# Substitutions in a nanobody against a Mycoplasma DUF1934 protein

The target is a DUF1934 domain-containing protein from Mycoplasma.

Target sequence: MQLEFKSIVLSNGNEFITQYTSSYTEDTEDEYIVLKFQDNKNKLQTIKISQNKVFIQDDLQLFELQYKKYCLIHYLVQNNHINFYTYLKQLLIDRNEIKIQYDLVDNLTNKTILASVEVNIKTN

Starting nanobody, numbered sequentially rather than by an antibody scheme: QVQLVESGGGLVRTGGSLRLSCAASGSGVGIFLLKWYRQAPGLQREWIATIQRGEPPTYASSVEGRFTGSRENEETVYLYLNNLEPEDTAVYYCEVIVIAFFQSYWGQGTQVTVSS

The two are predicted to dock like this:
């Protein structure tokens, strides 16, 4: 089975698009749909999706997204620990299509949008 | 792709000052976090400062009070080196995190030489 992944990242006035097709597995864990696939760099991606929450895992690192809530994310880039907030703006779940829109924000005082991300996943 | 260029190094006498610059160029991405390092000949690379968007700068104890980091804009960060000593002689490097890609990038380094 194949999925089509597309993400659009808007940051500093520029748009960056990632798009690929991958074999995938789909499971159910409690209220979550769980998709597992490799990205275009052969890294395992796990996406867990409920009606109001999304978890995106790349190797050992986790993005938590909650609908209309700011989530503090601690993230490791090589040897650098960084932190920022996610804010899930839209989550649409259809039989064959998932659309996820969220922001990355610096802190809760300034709320400067560091990047805006749209992910579209289509399954057959 | 993102490329980093350090500049502002040079020869200066003890007690002098320099301003180092780390500039990101390429696809218009902004610097989220920047770390300054230095490496003297025959020694290991040493972390000296961190400048992160939305946070106060932090410094290694060896340079605190003498060095000051500041963000100029989304693509450029400065490090002001004051009251320089011969022990500050090193190649200075920046490492930058660009949040849009969750990747780090390194510059080529800029030489700082402090004479007696």
């Amino acid at each position: 089975m194949q999925l089509e992944f597309k993400s659009i990242v808007l940051s500093n006035g520029n748009e960056f698009i990632t798009q690929y097709t991958s074999s995938y597995t789909e499971d159910t864990e409690d209220e979550y749909i769980v998709l597992k696939f490799q990205d275009n760099k052969n890294k395992l991606q796990t996406i867990k999706i409920s009606q109001n929450k999304v978890f995106i895992q790349d190797d050992l690192q986790l993005f938590e997204l909650q609908y209309k809530k700011y989530c503090l994310i601690h993230y490791l880039v090589q040897n650098n620990h960084i932190n920022f907030y996610t804010y899930l703006k839209q989550l649409l779940i259809d039989r064959n299509e998932i659309k996820i829109q969220y922001d990355l924000v610096d802190n809760l005082t300034n709320k400067t949008i560091l990047a805006s991300v749209e992910v579209n996943i289509k399954t057959n | 792709q993102v490329q980093l260029v350090e500049s502002g190094g040079g020869l200066v006498r003890t007690g002098g000052s320099l301003r180092l610059s780390c500039a990101a160029s390429g696809s218009g991405v902004g610097i989220f976090l920047l770390k300054w390092y230095r490496q003297a000949p025959g020694l290991q690379r040493e972390w000296i400062a961190t400048i992160q968007r939305g946070e106060p700068p932090t410094y290694a104890s060896s340079v605190e009070g003498r060095f000051t980091g500041s963000r100029e804009n989304e693509e450029t960060v400065y490090l002001y080196l004051n009251n320089l000593e011969p022990e500050d002689t090193a190649v200075y490097y920046c490492e930058v995190i660009v949040i849009a890609f969750f990747q780090s990038y390194w510059g080529q380094g800029t030489q700082v030489t402090v004479s007696s």

All structures and binding outcomes here are computed predictions, and none has been measured in an experiment.

## Variant 1

Problem: What happens when the binder takes E55R in CDR2 and Q103R in CDR3?

Solution: The pair gives a predicted loss. E55 has no stable contact, and R55 only grazes target D106 and N107. Position 103 just brushes target V77 before and after, while binder L33 loses its packing against target I82. The arginines appear to add charge without finding a firm partner. The starting design remains the running best.

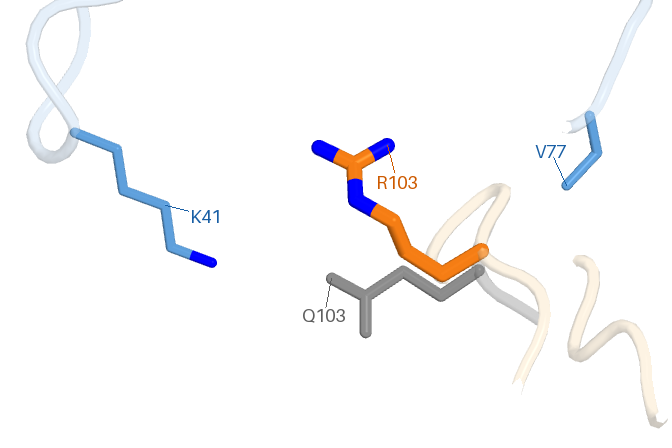
Q103R, with the old side chain in gray, the new one in orange, and target K41 and V77 in blue. Here and below, any dashes link polar atoms that lie close in one sampled model; a bond that most other predictions lack is treated as absent in the text.

## Variant 2

Problem: How does the binder fare with L33F in CDR1 and S104T in CDR3?

Solution: It comes out ahead in the prediction. L33 rests against target I82, whereas the larger F33 also reaches N80. T104 keeps serine's hydrogen bond to target Q78 and adds packing, plausibly through its extra methyl group. Binder A100 also gains contact with target F16. Either substitution could be responsible, and both enter the running best.

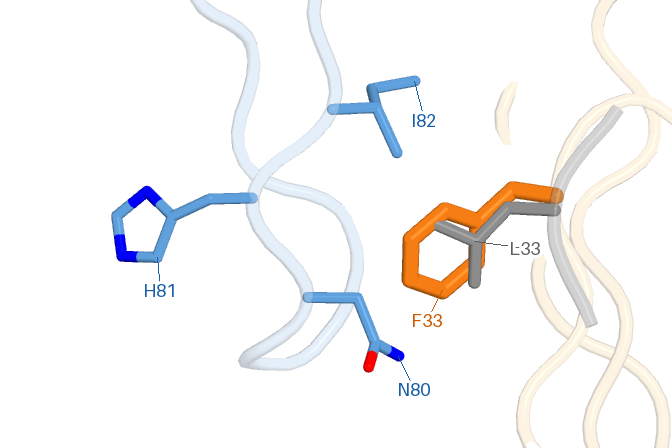
L33F beside target N80, H81 and I82.

## Variant 3

Problem: What follows from the reversion F33L in CDR1, together with G54S in CDR2?

Solution: A large predicted loss follows. L33 keeps target I82 but gives up N80. Position 54 trades a backbone hydrogen bond to target N107 for a hydrogen bond to D106, which also forms a salt bridge with binder R53. Binder V29 loses target F16, and binder E75 loses its hydrogen bond to target N12. The new polar contacts seem not to repay these losses, and neither substitution is kept.

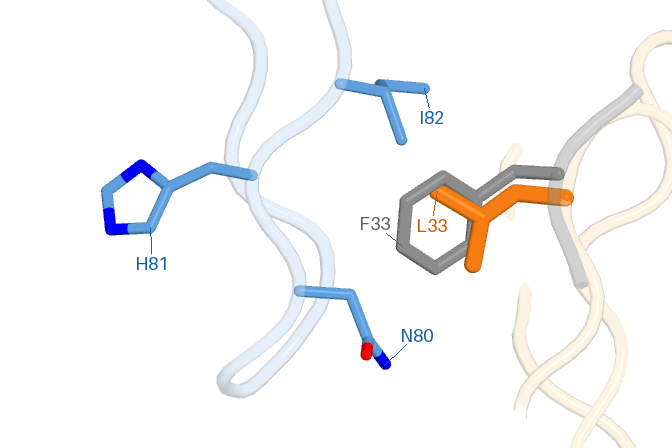
F33L beside target N80, H81 and I82.

## Variant 4

Problem: What is the effect of replacing two glycines, through G30N in CDR1 and G54H in CDR2?

Solution: By the model, this variant is less likely to bind. G30 hardly meets target N12, while N30 hydrogen-bonds to the backbone of target L114. H54 exchanges the backbone bond to target N107 for packing and a hydrogen bond with D106.

Binder R53 gains a salt bridge to target D106 but leaves L114, and hydrogen bonds from binder V29 to target N12 and binder E95 to target N80 disappear. Adding side chains may shift the loops at their neighbours' expense. The running best stands.

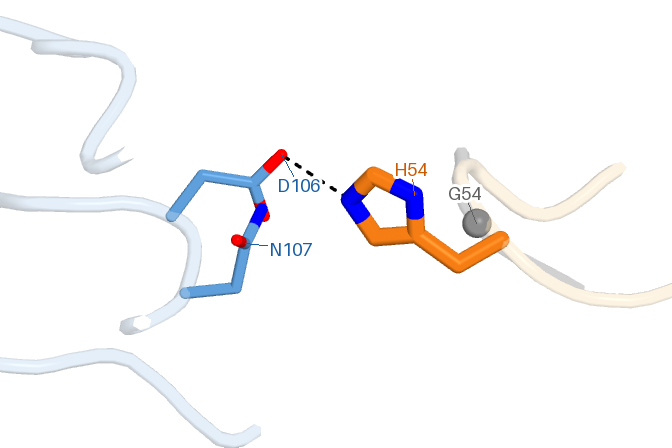
G54H near target D106 and N107, with the old binder overlaid on the new pose.

## Variant 5

Problem: What does A100P in CDR3 do on its own?

Solution: It is predicted to be advantageous. A100 touches only target F16, while the proline ring lies against V9, S11 and F16, and binder F101 gains contact with V9. Proline probably fits this strand surface more fully and may steady the loop by restricting its backbone. The gain comes although binder G28 loses its hydrogen bond to target N14, and binder V29 and R53 lose target F16 and L114, respectively. P100 is carried forward.

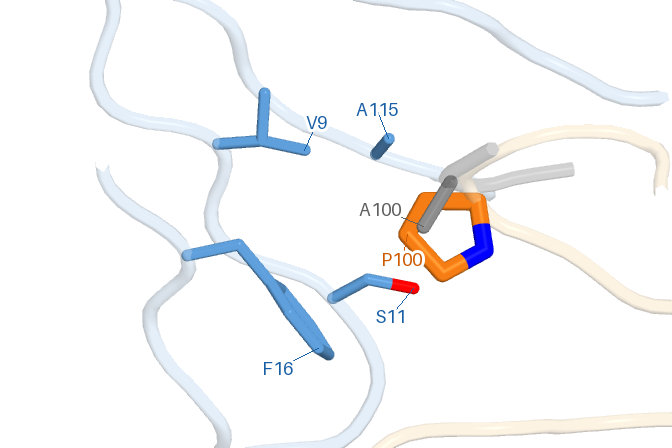
A100P among target V9, S11, F16 and A115.

## Variant 6

Problem: How do P100I and F102M, both in CDR3, compare with the running best?

Solution: They come out far behind in the prediction. The variant cannot be placed reliably, so its contacts are unknown. Beforehand, P100 covers target V9, S11 and F16, and F102 sits against Y75, I82, F84 and L104. Both replacements are hydrophobic, which suggests that ring shape or rigidity matters at one or both positions. Neither is kept.

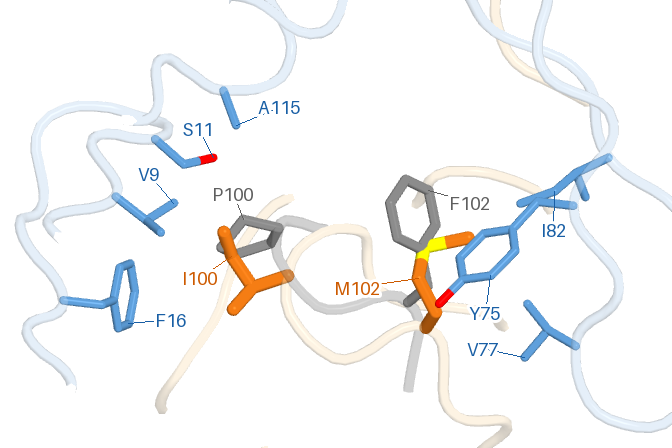
F102M and P100I overlaid on the earlier design's pose, with target V9, S11, F16, Y75, V77, I82 and A115.

## Variant 7

Problem: What comes of combining V29I and F33M in CDR1, G54S in CDR2 and T104Y in CDR3?

Solution: The combination brings a predicted gain. I29 retains the backbone hydrogen bond to target N12, M33 covers N80 and I82 as phenylalanine does, and Y104 takes over threonine's packing against Q78. S54 rests against target N107 in place of glycine's backbone bond.

Binder G28 gains a backbone hydrogen bond to target S11, and binder R53 both pairs with target D106 and lies against L114. Binder E95 loses its bond to target N80. With the substituted positions keeping their partners, the benefit may lie in how the loops settle, though no single substitution can be credited. S54 also occurs in variant 3, so it can accompany either outcome. All four join the running best.

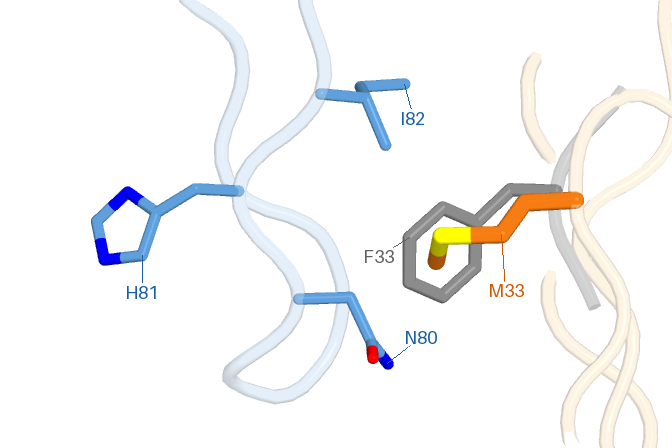
F33M beside target N80, H81 and I82.

## Variant 8

Problem: What happens with F32L in CDR1 plus I99L, F101R and F102L in CDR3?

Solution: The set is predicted to be severely damaging, and no dependable complex emerges. In the running best, F32 meets target I82 and L114, I99 meets L114, F101 meets V9 and F16, and F102 occupies the patch around F84. Removing three aromatic rings and adding a charge probably strips away much of this nonpolar fit. The set is dropped.

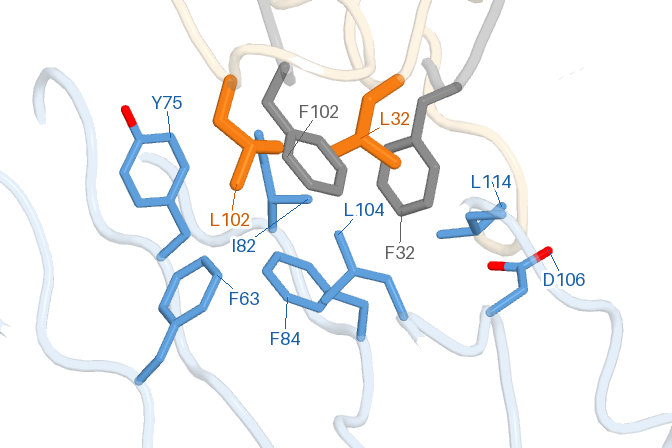
F102L and F32L with target F63, Y75, I82, F84, L104, D106 and L114.

## Variant 9

Problem: How does the single substitution I97F in CDR3 fare?

Solution: The model makes it much less likely to bind. I97 lies against target V77, N80 and I82, and F97 swaps N80 for Y75. Binder I29 and I99 gain packing with target F16 and F84, respectively, and binder S54 leaves target N107 to hydrogen-bond with D106. However, the backbone bonds from binder G28 and I29 to target S11 and N12 break. The bulkier ring may shift the binder enough to disturb CDR1. I97 stays.

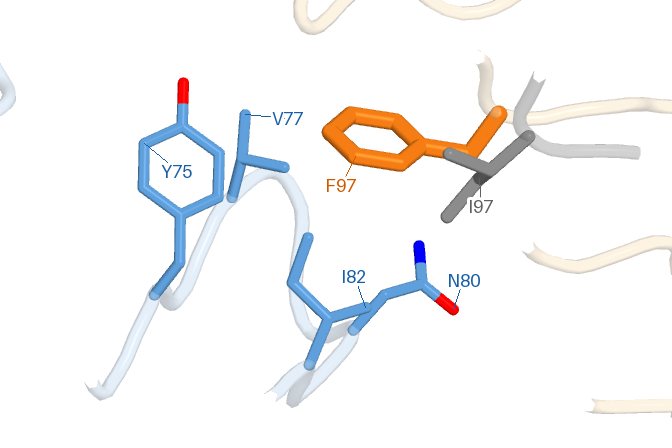
I97F among target Y75, V77, N80 and I82.

## Variant 10

Problem: What results from F32Y in CDR1 and Y104S in CDR3?

Solution: This variant comes out behind in the prediction. Y32 keeps target I82 and L114 and adds hydrogen bonds to D106 and the N83 backbone, while S104 still touches target Q78. Binder S54 trades its packing for hydrogen bonds to target D106 and N107, and binder E95 regains its bond to N80.

Against this, binder R53 loses its salt bridge and binder M33 loses target N80. Polar groups must shed water to pair up, so the extra hydrogen bonds may offer little in return. Neither substitution is adopted.

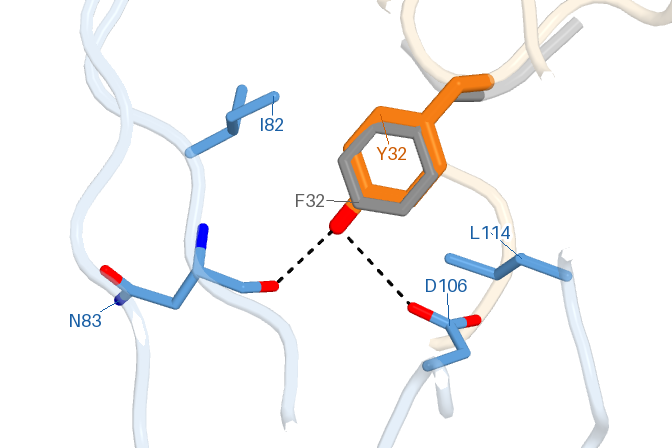
F32Y with target I82, N83, D106 and L114.

## Variant 11

Problem: What does P100R in CDR3 do on its own?

Solution: It causes a large predicted loss, leaving no trustworthy placement of the binder. Proline's compact ring sits against target V9, S11 and F16, whereas arginine is long, flexible and charged. It probably suits this largely nonpolar patch poorly and also loosens the loop. The running best keeps P100.

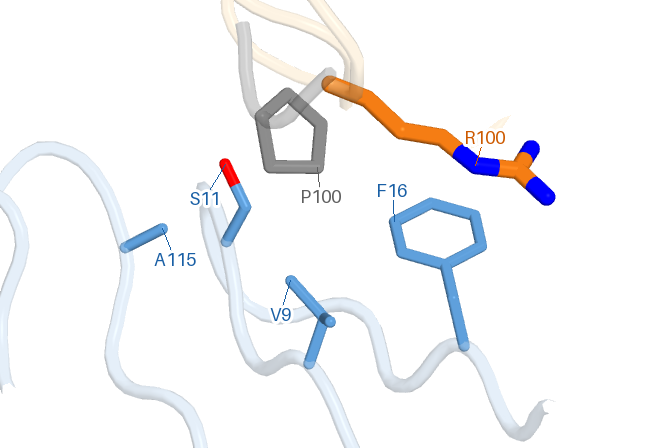
P100R with target V9, S11, F16 and A115.

## Variant 12

Problem: How does the binder respond to F32L in CDR1 and P100G in CDR3?

Solution: It falls far behind in the prediction, with a pose too uncertain to interpret. Leucine offers target I82 and L114 less surface than F32 does. Glycine has no side chain to replace proline against target V9, S11 and F16, and it frees the backbone. Either change could explain the loss, and both are discarded.

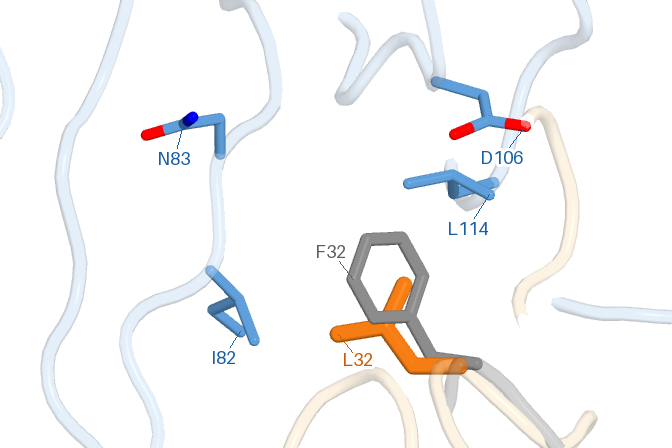
F32L overlaid on the earlier design's pose, near target I82, N83, D106 and L114.

## Variant 13

Problem: What follows from G30P, F32L and M33P in CDR1, along with R53S in CDR2?

Solution: Binding is far less likely, by the model, and no reliable pose is found. G30 only skims target N12, but F32 and M33 together cover N80, I82 and L114, and R53 engages D106 and L114. The prolines may distort CDR1, and serine cannot form arginine's salt bridge. These effects cannot be separated, and the running best is unchanged.

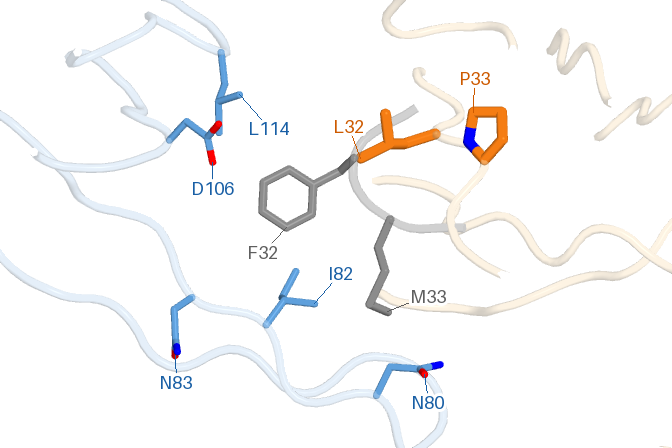
F32L and M33P overlaid on the earlier design's pose, with target N80, I82, N83, D106 and L114.

## Variant 14

Problem: What is the effect of F102R and Y104H in CDR3?

Solution: The pair is predicted to be highly damaging, and its contacts cannot be assigned. F102R puts a charge where a ring meets target Y75, I82, F84 and L104. Burying that charge would probably be costly, although replacing Y104 beside target Q78 may contribute too. Neither is carried forward.

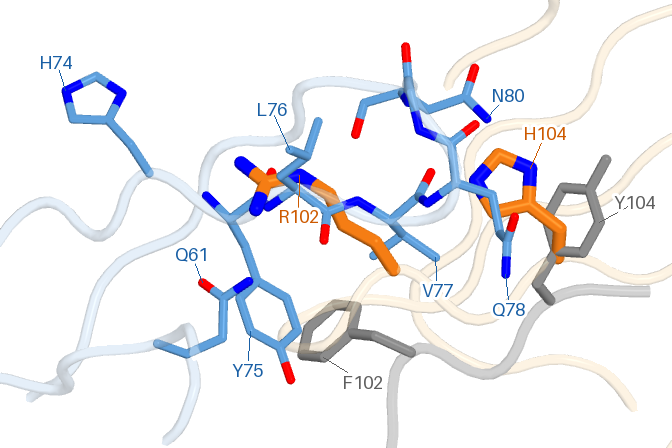
F102R and Y104H overlaid on the earlier design's pose, with target Q61, H74, Y75, L76, V77, Q78, N79 and N80.

## Variant 15

Problem: What happens when G28H in CDR1 accompanies E95Q, P100R and Y104H in CDR3?

Solution: The predicted loss is large, and the binder has no well-defined placement. Beforehand, the G28 backbone bonds to target S11, E95 grazes N80, P100 covers V9, S11 and F16, and Y104 leans on Q78. P100R alone has a similar outcome in variant 11, so this result says little about the other three. None is kept.

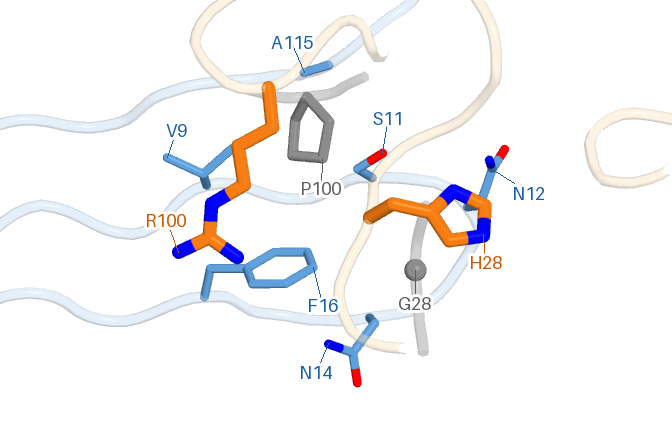
P100R and G28H overlaid on the earlier design's pose, with target V9, S11, N12, N14, F16 and A115.

## Variant 16

Problem: How do S54T in CDR2 and F102Y in CDR3 compare with the running best?

Solution: The prediction puts them far behind. T54 touches target N107 just as serine does. Y102 keeps target Y75, I82 and F84 but loses L104, and hydrogen bonds from binder G28 to target S11 and binder framework residue E74 to target N12 vanish. Tyrosine's hydroxyl may sit poorly in the hydrophobic patch, though S54T could share the blame. Both are set aside.

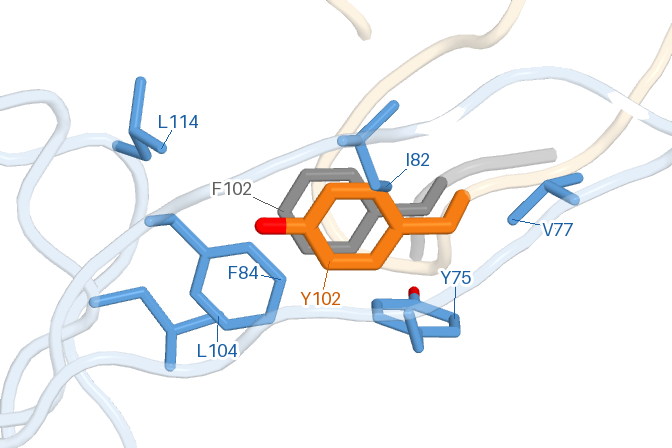
F102Y among target Y75, V77, I82, F84, L104 and L114.

## What does this target want from a binder?

The overall best is variant 7, which carries V29I, L33M, G54S, A100P and S104Y relative to the start. It comes out far ahead of the starting design in the prediction, with a confidently modelled interface.

Final sequence: QVQLVESGGGLVRTGGSLRLSCAASGSGIGIFMLKWYRQAPGLQREWIATIQRSEPPTYASSVEGRFTGSRENEETVYLYLNNLEPEDTAVYYCEVIVIPFFQYYWGQGTQVTVSS

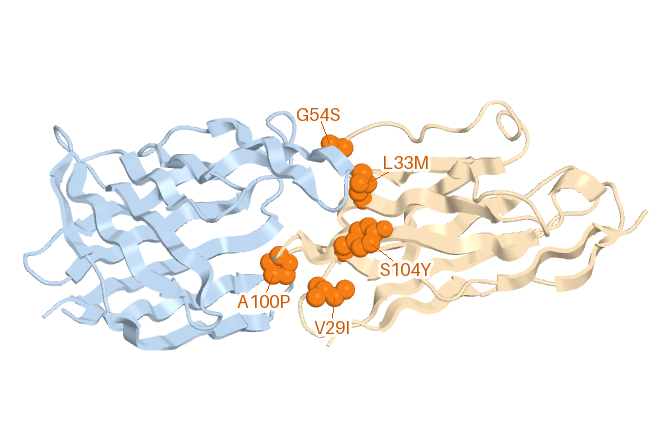
The whole final complex, with the target in pale blue, the binder in pale orange and side chains that differ from the start as orange spheres.

The predictions favor closely fitting nonpolar side chains across the target's strands. The clearest evidence comes from single substitutions: binder position 100 prefers proline to alanine or arginine against target V9, S11 and F16, and position 97 prefers isoleucine to phenylalanine against target V77, N80 and I82.

Combined substitutions suggest keeping binder F102 against target Y75, I82, F84 and L104, and binder F32 against target I82 and L114. They also point to methionine or phenylalanine at binder position 33, reaching both target N80 and I82. Around this core, the favored design has CDR1 backbone hydrogen bonds to target S11 and N12, a salt bridge from binder R53 to target D106, and binder Y104 against target Q78.

The predictions disfavor variants that put arginine at binder positions 100 to 102, or that replace F32 or F102 with either a nonaromatic side chain or tyrosine. Extra hydrogen bonds or packing are not enough by themselves, since several variants gain them, lose contacts elsewhere and come out behind.